Q: How does a binder grip a site that mixes charged, polar and greasy side chains across a helical face and a neighboring strand?

A: It has to cover the nonpolar patches while giving partners to any polar groups it takes out of water. Here the target is the cell division protein BolA from Gammaproteobacteria, and the binder is a nanobody. All the structures and binding outcomes discussed are computer predictions, and none is a measurement.

Q: The target sequence is: MESDKIKEMLASALGDCDIEVDITGNKLVLRLVSDIFEGLSQVKRQKKVYAILNDMVTSGEVHAVTMYTSTPREIGR

The starting nanobody is: QVQLQESGGGLVQAGGSLRLSCAVSGITVSTNDMYWYRQAPGKQRELVAIIWANGNILYADSAKGRFTISRDNTKNTVYLQMDNLKPEDTAVYYCNADYRGEEYWGQGTQVTVSS

This is the structural model for those sequences.
Amino acid sequence: MESDKIKEMLASALGDCDIEVDITGNKLVLRLVSDIFEGLSQVKRQKKVYAILNDMVTSGEVHAVTMYTSTPREIGR
Amino acid sequence: QVQLQESGGGLVQAGGSLRLSCAVSGITVSTNDMYWYRQAPGKQRELVAIIWANGNILYADSAKGRFTISRDNTKNTVYLQMDNLKPEDTAVYYCNADYRGEEYWGQGTQVTVSS
């Protein structure tokens, strides 16, 4: 599974979001920066993304994930 | 009222195994997404594994290949089988679910892995 495809799927589902994807085999490291995370705990932020990844797990493309979520304010933007 | 209660933690030597249980009431494990998280001292709470209502499963990188999430719909219980345990797996393990917009957590069960 290629990083550009994953970025496109996440961007389509999440809207305005800065997305970095690192892939090793079927494992993902995701870094997401967006205002959509404002006011949410880290767990709630991650669960928005897990819902999208459920579709990719159905296709058999993703089996393991590590994820980091931030708002632009949290990283000085 | 939704209640989650973890059990099965303890002290184990590196290379050993433990099976955690999450007894669930107030919601049905087969129709709700169920999660295992863990939190080590000085670290943020992190995902260990998900079993979605539709039966799909996802693991954190640190758990893949060593841990297995499952559920028993008859007992309304979620399990985490942990094999080949390492000292870095030492943490409080939490069962978690969302229901009707509300977040539910168990009290946690301590897992301590000694070398």
């Amino acid at each position: 599974m290629e990083s550009d495809k994953i970025k496109e799927m996440l961007a389509s589902a999440l809207g305005d979001c800065d997305i970095e994807v690192d892939i090793t085999g079927n494992k993902l490291v995701l870094r997401l920066v967006s205002d959509i995370f404002e006011g949410l705990s880290q767990v709630k932020r991650q669960k928005k993304v897990y819902a999208i990844l459920n579709d990719m797990v159905t296709s058999g493309e993703v089996h393991a994930v590590t994820m980091y979520t931030s708002t632009p304010r949290e990283i000085g933007r | 009222q939704v209640q989650l209660q973890e059990s099965g933690g303890g002290l184990v030597q590196a290379g050993g195994s433990l099976r955690l249980s999450c007894a669930v009431s107030g919601i049905t494990v087969s129709t709700n997404d169920m999660y295992w998280y863990r939190q080590a001292p000085g670290k943020q709470r992190e995902l260990v594994a998900i079993i979605w209502a539709n039966g799909n499963i996802l693991y954190a990188d640190s758990a893949k290949g060593r841990f297995t999430i499952s559920r028993d719909n008859t007992k309304n219980t979620v399990y985490l089988q942990m094999d080949n345990l390492k000292p870095e797996d030492t943490a409080v393990y939490y069962c978690n679910a969302d229901y009707r917009g509300e977040e539910y957590w168990g009290q946690g069960t301590q897992v301590t892995v000694s070398s």

Where do they meet?

A: Numbering runs sequentially along each chain, without an antibody scheme. The binder's CDR1, CDR3 and framework meet the target's helical V43, K44 and K47. CDR2 lies across the target's Y50, N54, V57 and T58 and continues to its strand around V65. Every substitution is in the binder, and each mutant is compared with the parent, the best design so far.

Q: What does N54D do in CDR2?

A: It is predicted to be tolerated, and the parent stays. The binder's N54 only grazes the target's N54 and T58. Aspartate makes a hydrogen bond to the target's N54, but the binder's N56 loses its bond to that residue's backbone, so gain and loss may cancel.

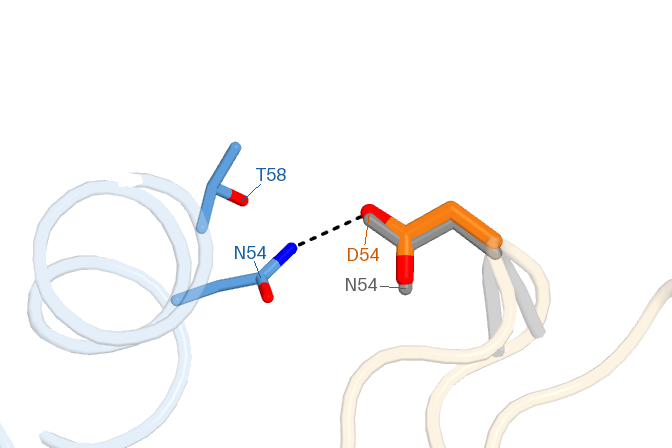
N54D near the target's N54 and T58, with the old side chain gray, the new one orange and target residues blue. These views use one predicted model apiece and draw its polar contacts as dashes; the description keeps to bonds found in a majority of the models.

Q: And W52Y, in the same loop?

A: This is predicted to be advantageous, and it becomes the parent. Tryptophan rests against the target's Y50, N54 and V57. Tyrosine keeps the first two contacts and adds a hydrogen bond to the Y50 backbone, while the binder's L58 picks up V57. A ring that both covers the helix and bonds to it plausibly explains the gain.

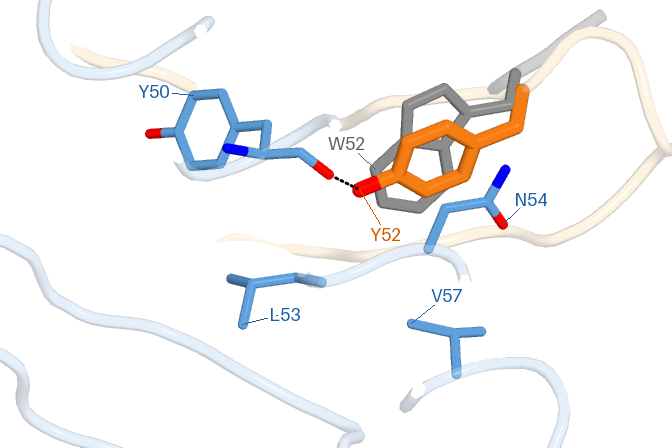
W52Y with the target's Y50, L53, N54 and V57.

Q: What about Y35D in CDR1?

A: The prediction is severely damaging. Tyrosine lies against the target's K47, whose long hydrocarbon stem suits an aromatic neighbor. Aspartate could in principle pair with lysine, but this mutant has no reliable modelled binding arrangement, so the cause is uncertain.

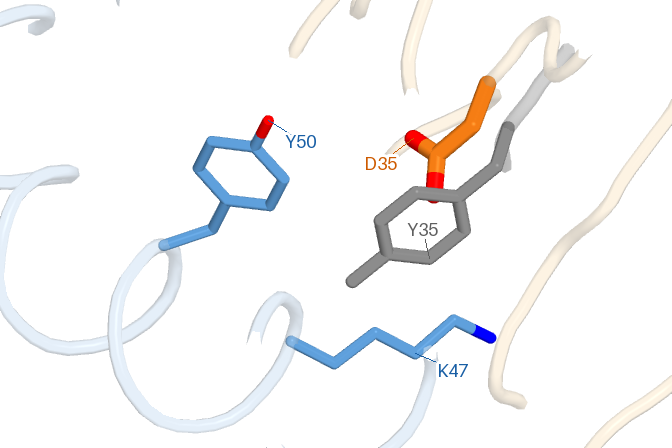
Y35D with the target's K47 and Y50.

Q: How does Y52F fare?

A: It is predicted to be tolerated, without displacing the parent. Phenylalanine lacks the hydroxyl and loses the bond to the target's Y50 backbone, yet still touches Y50 and N54. The ring appears to be enough in this parent.

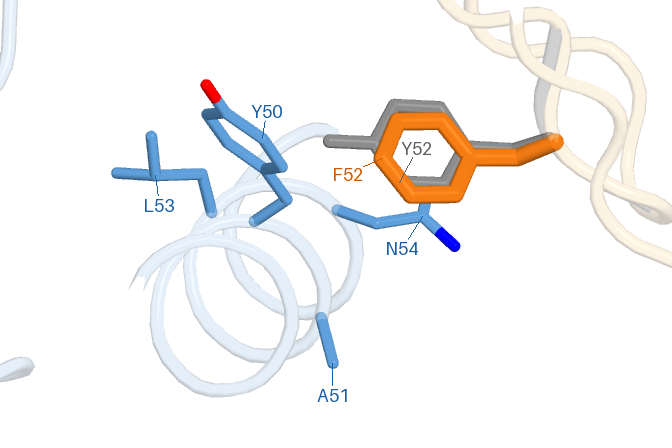
Y52F with the target's Y50, A51, L53 and N54.

Q: And Y52H?

A: Histidine is predicted to be strongly damaging. It keeps contact with the target's N54 but loses both the packing and the hydrogen bond at Y50. Its smaller, more polar ring probably covers this patch poorly.

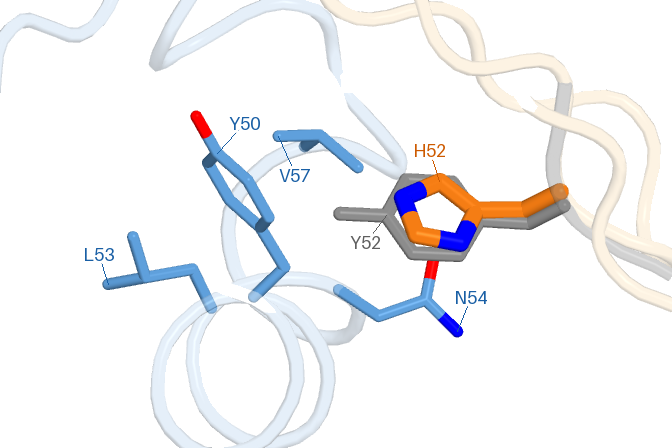
Y52H with the target's Y50, L53, N54 and V57.

Q: What happens with N56D, also in CDR2?

A: It is predicted to be damaging. Asparagine hydrogen-bonds to the target's T58 and to both the side chain and backbone of its N54, and touches V57 and T58. Aspartate retains only a bond to N54. Its side chain cannot donate hydrogen bonds, and its charge may be unwelcome beside valine.

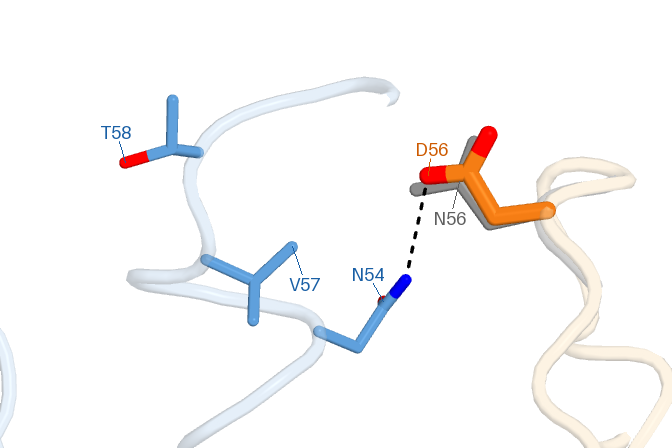
N56D with the target's N54, V57 and T58.

Q: And N56S?

A: Serine is predicted to be advantageous and is carried forward. It gives up the bonds to the target's N54 but keeps the T58 bond and the contacts with V57 and T58. Meanwhile the binder's N54 bonds to the target's N54 and T58, and the binder's Y52 reaches V57. The smaller side chain may let its neighbors settle closer.

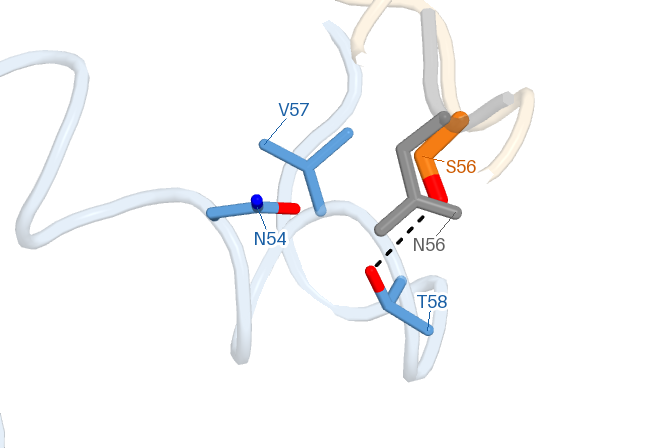
N56S with the target's N54, V57 and T58.

Q: What does I57A do next door?

A: The predicted effect is advantageous, so the parent now carries W52Y, N56S and I57A. Isoleucine and alanine both only brush the target's V57 and H63, and the contacts do not explain the gain.

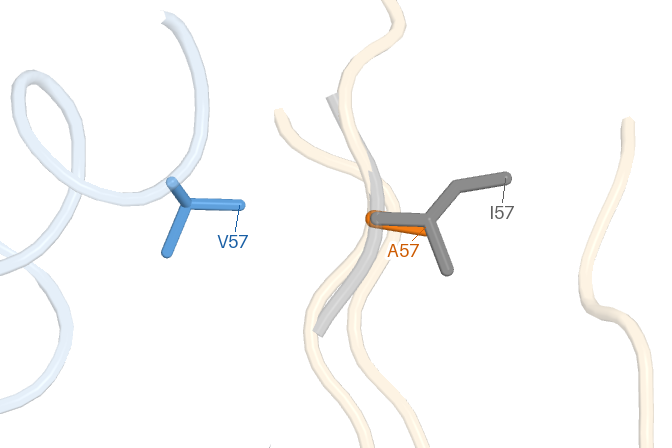
I57A with the target's V57.

Q: How does Y52F fare in this parent?

A: Here it is predicted to be damaging. The ring still touches the target's Y50, N54 and V57, but the bond to the Y50 backbone goes, as does the packing of the binder's S56 on T58. Since the same substitution was tolerated earlier, the hydroxyl's value seems to depend on the surrounding loop.

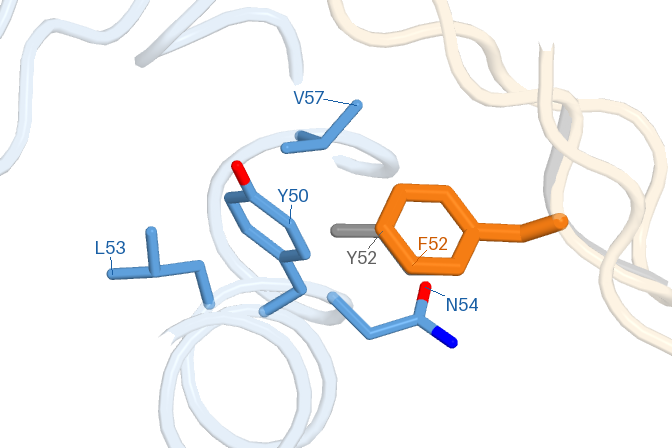
Y52F with the target's Y50, L53, N54 and V57.

Q: What about Y52I?

A: Isoleucine is predicted to be highly damaging. It touches the target's Y50 and T58 but loses N54, V57 and the backbone bond. The binder's N54 and S56 also lose their hydrogen bonds. A branched, greasy side chain apparently cannot replace the flat ring.

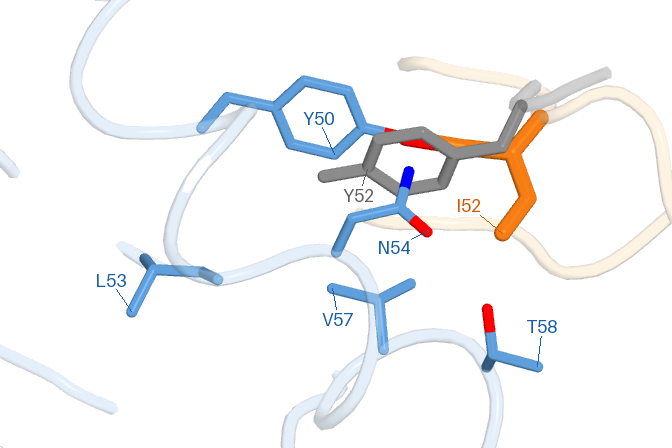
Y52I with the target's Y50, L53, N54, V57 and T58.

Q: And N96L in CDR3?

A: A strongly damaging effect is predicted. Asparagine hydrogen-bonds to the target's K47, whereas leucine scarcely reaches V43 or K47. The binder's Y37 also leaves K47 and bonds to the target's Q46. Taking a polar partner from the lysine's charged tip is a likely cost.

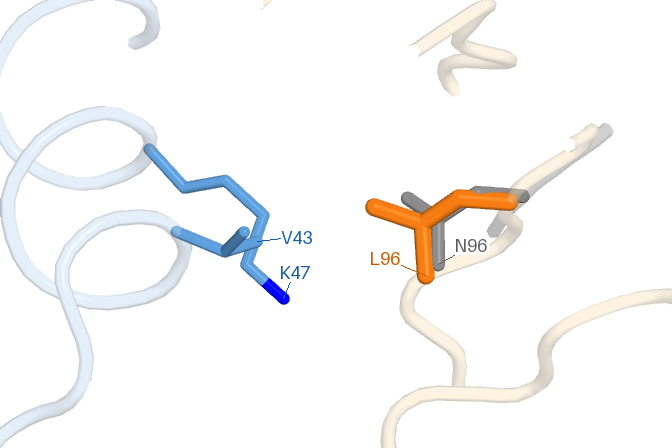
N96L with the target's V43 and K47.

Q: What does S56N do?

A: Restoring asparagine is predicted to be very damaging. It keeps the hydrogen bond to the target's T58 and the contact with V57, losing only the packing on T58. That small change hardly explains so large a drop, though the direction agrees with the earlier preference for serine.

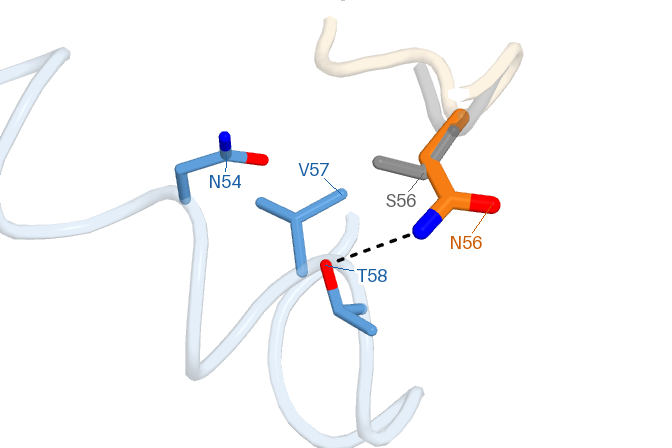
S56N with the target's N54, V57 and T58.

Q: And S56K?

A: Lysine is predicted to be damaging. It touches the target's T58 but loses serine's hydrogen bond there and the contact with V57. A long, charged chain seems poorly suited to this close approach.

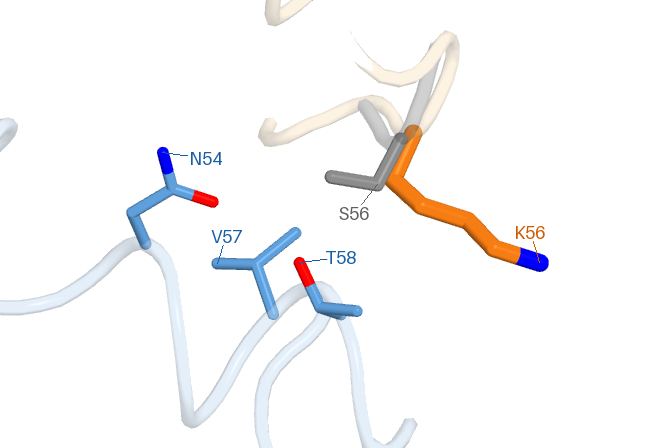
S56K with the target's N54, V57 and T58.

Q: What about I50N in CDR2?

A: This mutant is predicted to be damaging. Isoleucine sits against the target's Y50, while asparagine makes no lasting target contact. The binder's Y35 and L58 gain contact with Y50, but apparently do not make up for the lost nonpolar surface.

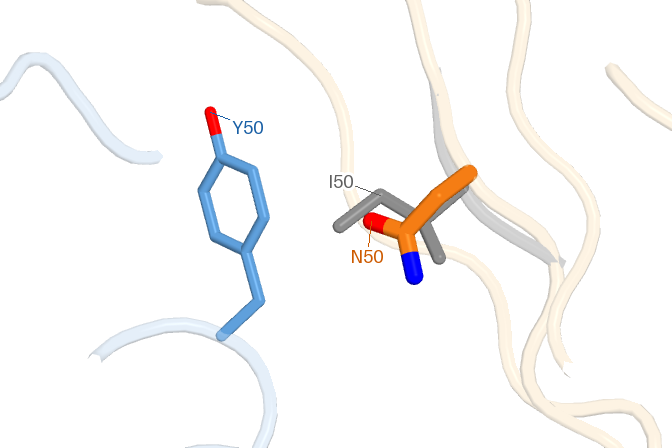
I50N with the target's Y50.

Q: How does Y52Q fare?

A: Glutamine is predicted to be severely damaging. It hydrogen-bonds to the target's N54 and T58 and touches V57, but abandons Y50. The binder's N54 and S56 each lose a hydrogen bond, so the new bonds may merely replace existing ones while the ring's coverage is lost.

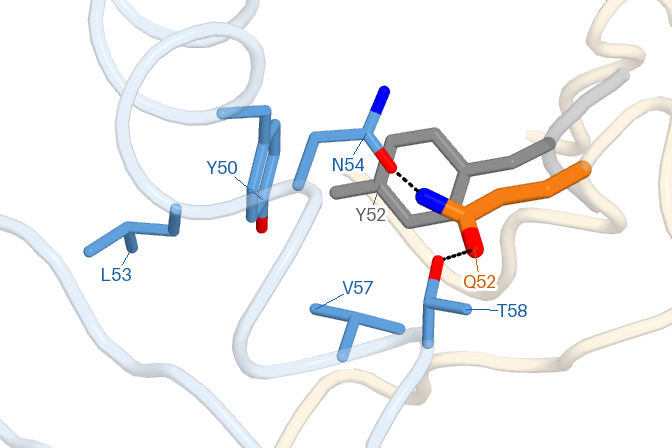
Y52Q with the target's Y50, L53, N54, V57 and T58.

Q: And Y52N?

A: The prediction is again strongly damaging. The shorter amide also bonds to the target's N54 and T58, but has none of tyrosine's packing on Y50, N54 and V57. Hydrogen bonds alone seem insufficient here.

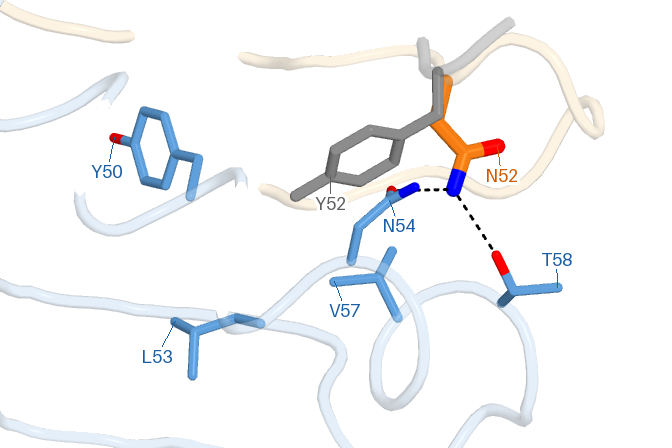
Y52N with the target's Y50, L53, N54, V57 and T58.

Q: What does I50K do?

A: It is predicted to be highly damaging. Lysine touches the target's Y50 as isoleucine does, so contact alone does not account for the result. Partly burying a charge may be the cost, which would fit the position's rejection of polar asparagine too.

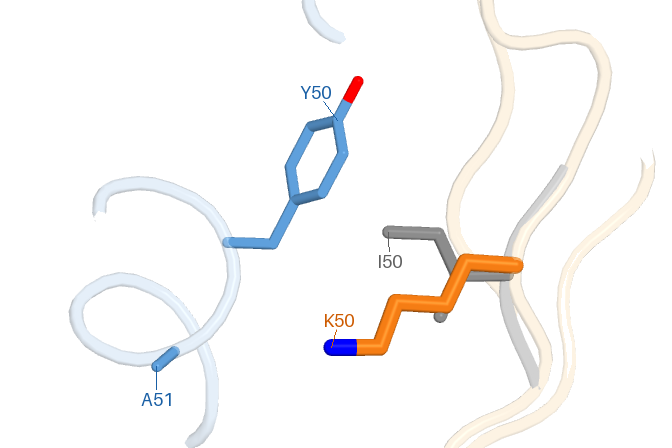
I50K with the target's Y50 and A51.

Q: And Y52A?

A: Alanine is predicted to be very damaging. It only skims the target's Y50 and T58, losing tyrosine's packing and backbone bond. The binder's L47 also leaves Y50, and the binder's N54 loses its hydrogen bonds, suggesting that the ring supports neighboring contacts.

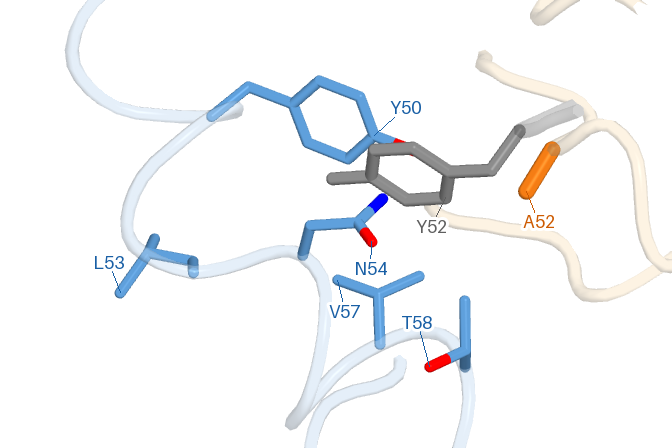
Y52A with the target's Y50, L53, N54, V57 and T58.

Q: Which design is best overall?

A: The one carrying W52Y, N56S and I57A. It is predicted to bind far better than the starting nanobody, and its interface is modelled with confidence.

Its sequence is: QVQLQESGGGLVQAGGSLRLSCAVSGITVSTNDMYWYRQAPGKQRELVAIIYANGSALYADSAKGRFTISRDNTKNTVYLQMDNLKPEDTAVYYCNADYRGEEYWGQGTQVTVSS

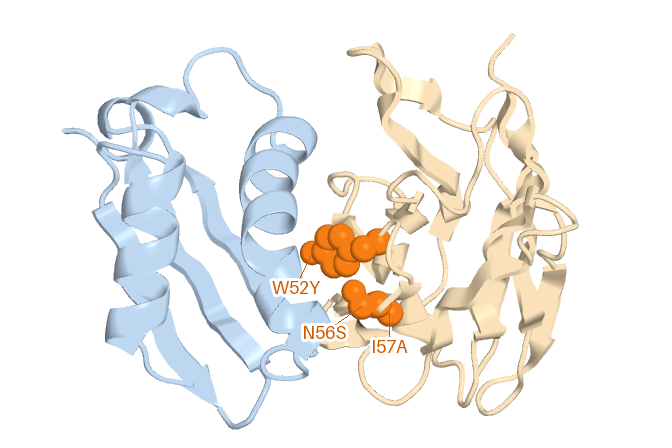
The final complex, with the target pale blue, the binder pale orange and the side chains that differ from the start as orange spheres.

Q: What does this target want from a binder?

A: Around the target's Y50, the predictions favor nonpolar isoleucine at binder position 50 and a large aromatic at 52, ideally tyrosine, which also bonds to the backbone. Near the target's V57 and T58, they favor small, hydrogen-bonding serine at 56 and alanine over isoleucine at 57, while 54 accepts asparagine or, in the starting design, aspartate. At the target's K47, they favor keeping the binder's Y35 for packing and N96 as a polar partner.

Other modelled contacts are untested by substitution. The binder's D98 and D61 form salt bridges with the target's K47 and K27, its Y37 and W105 cover V43, and its L58 and the backbone of Y59 engage the strand around V65.

The predictions disfavor polar or charged side chains at binder position 50, histidine or nonaromatic ones at 52, larger or charged ones at 56, aspartate at 35 and leucine at 96.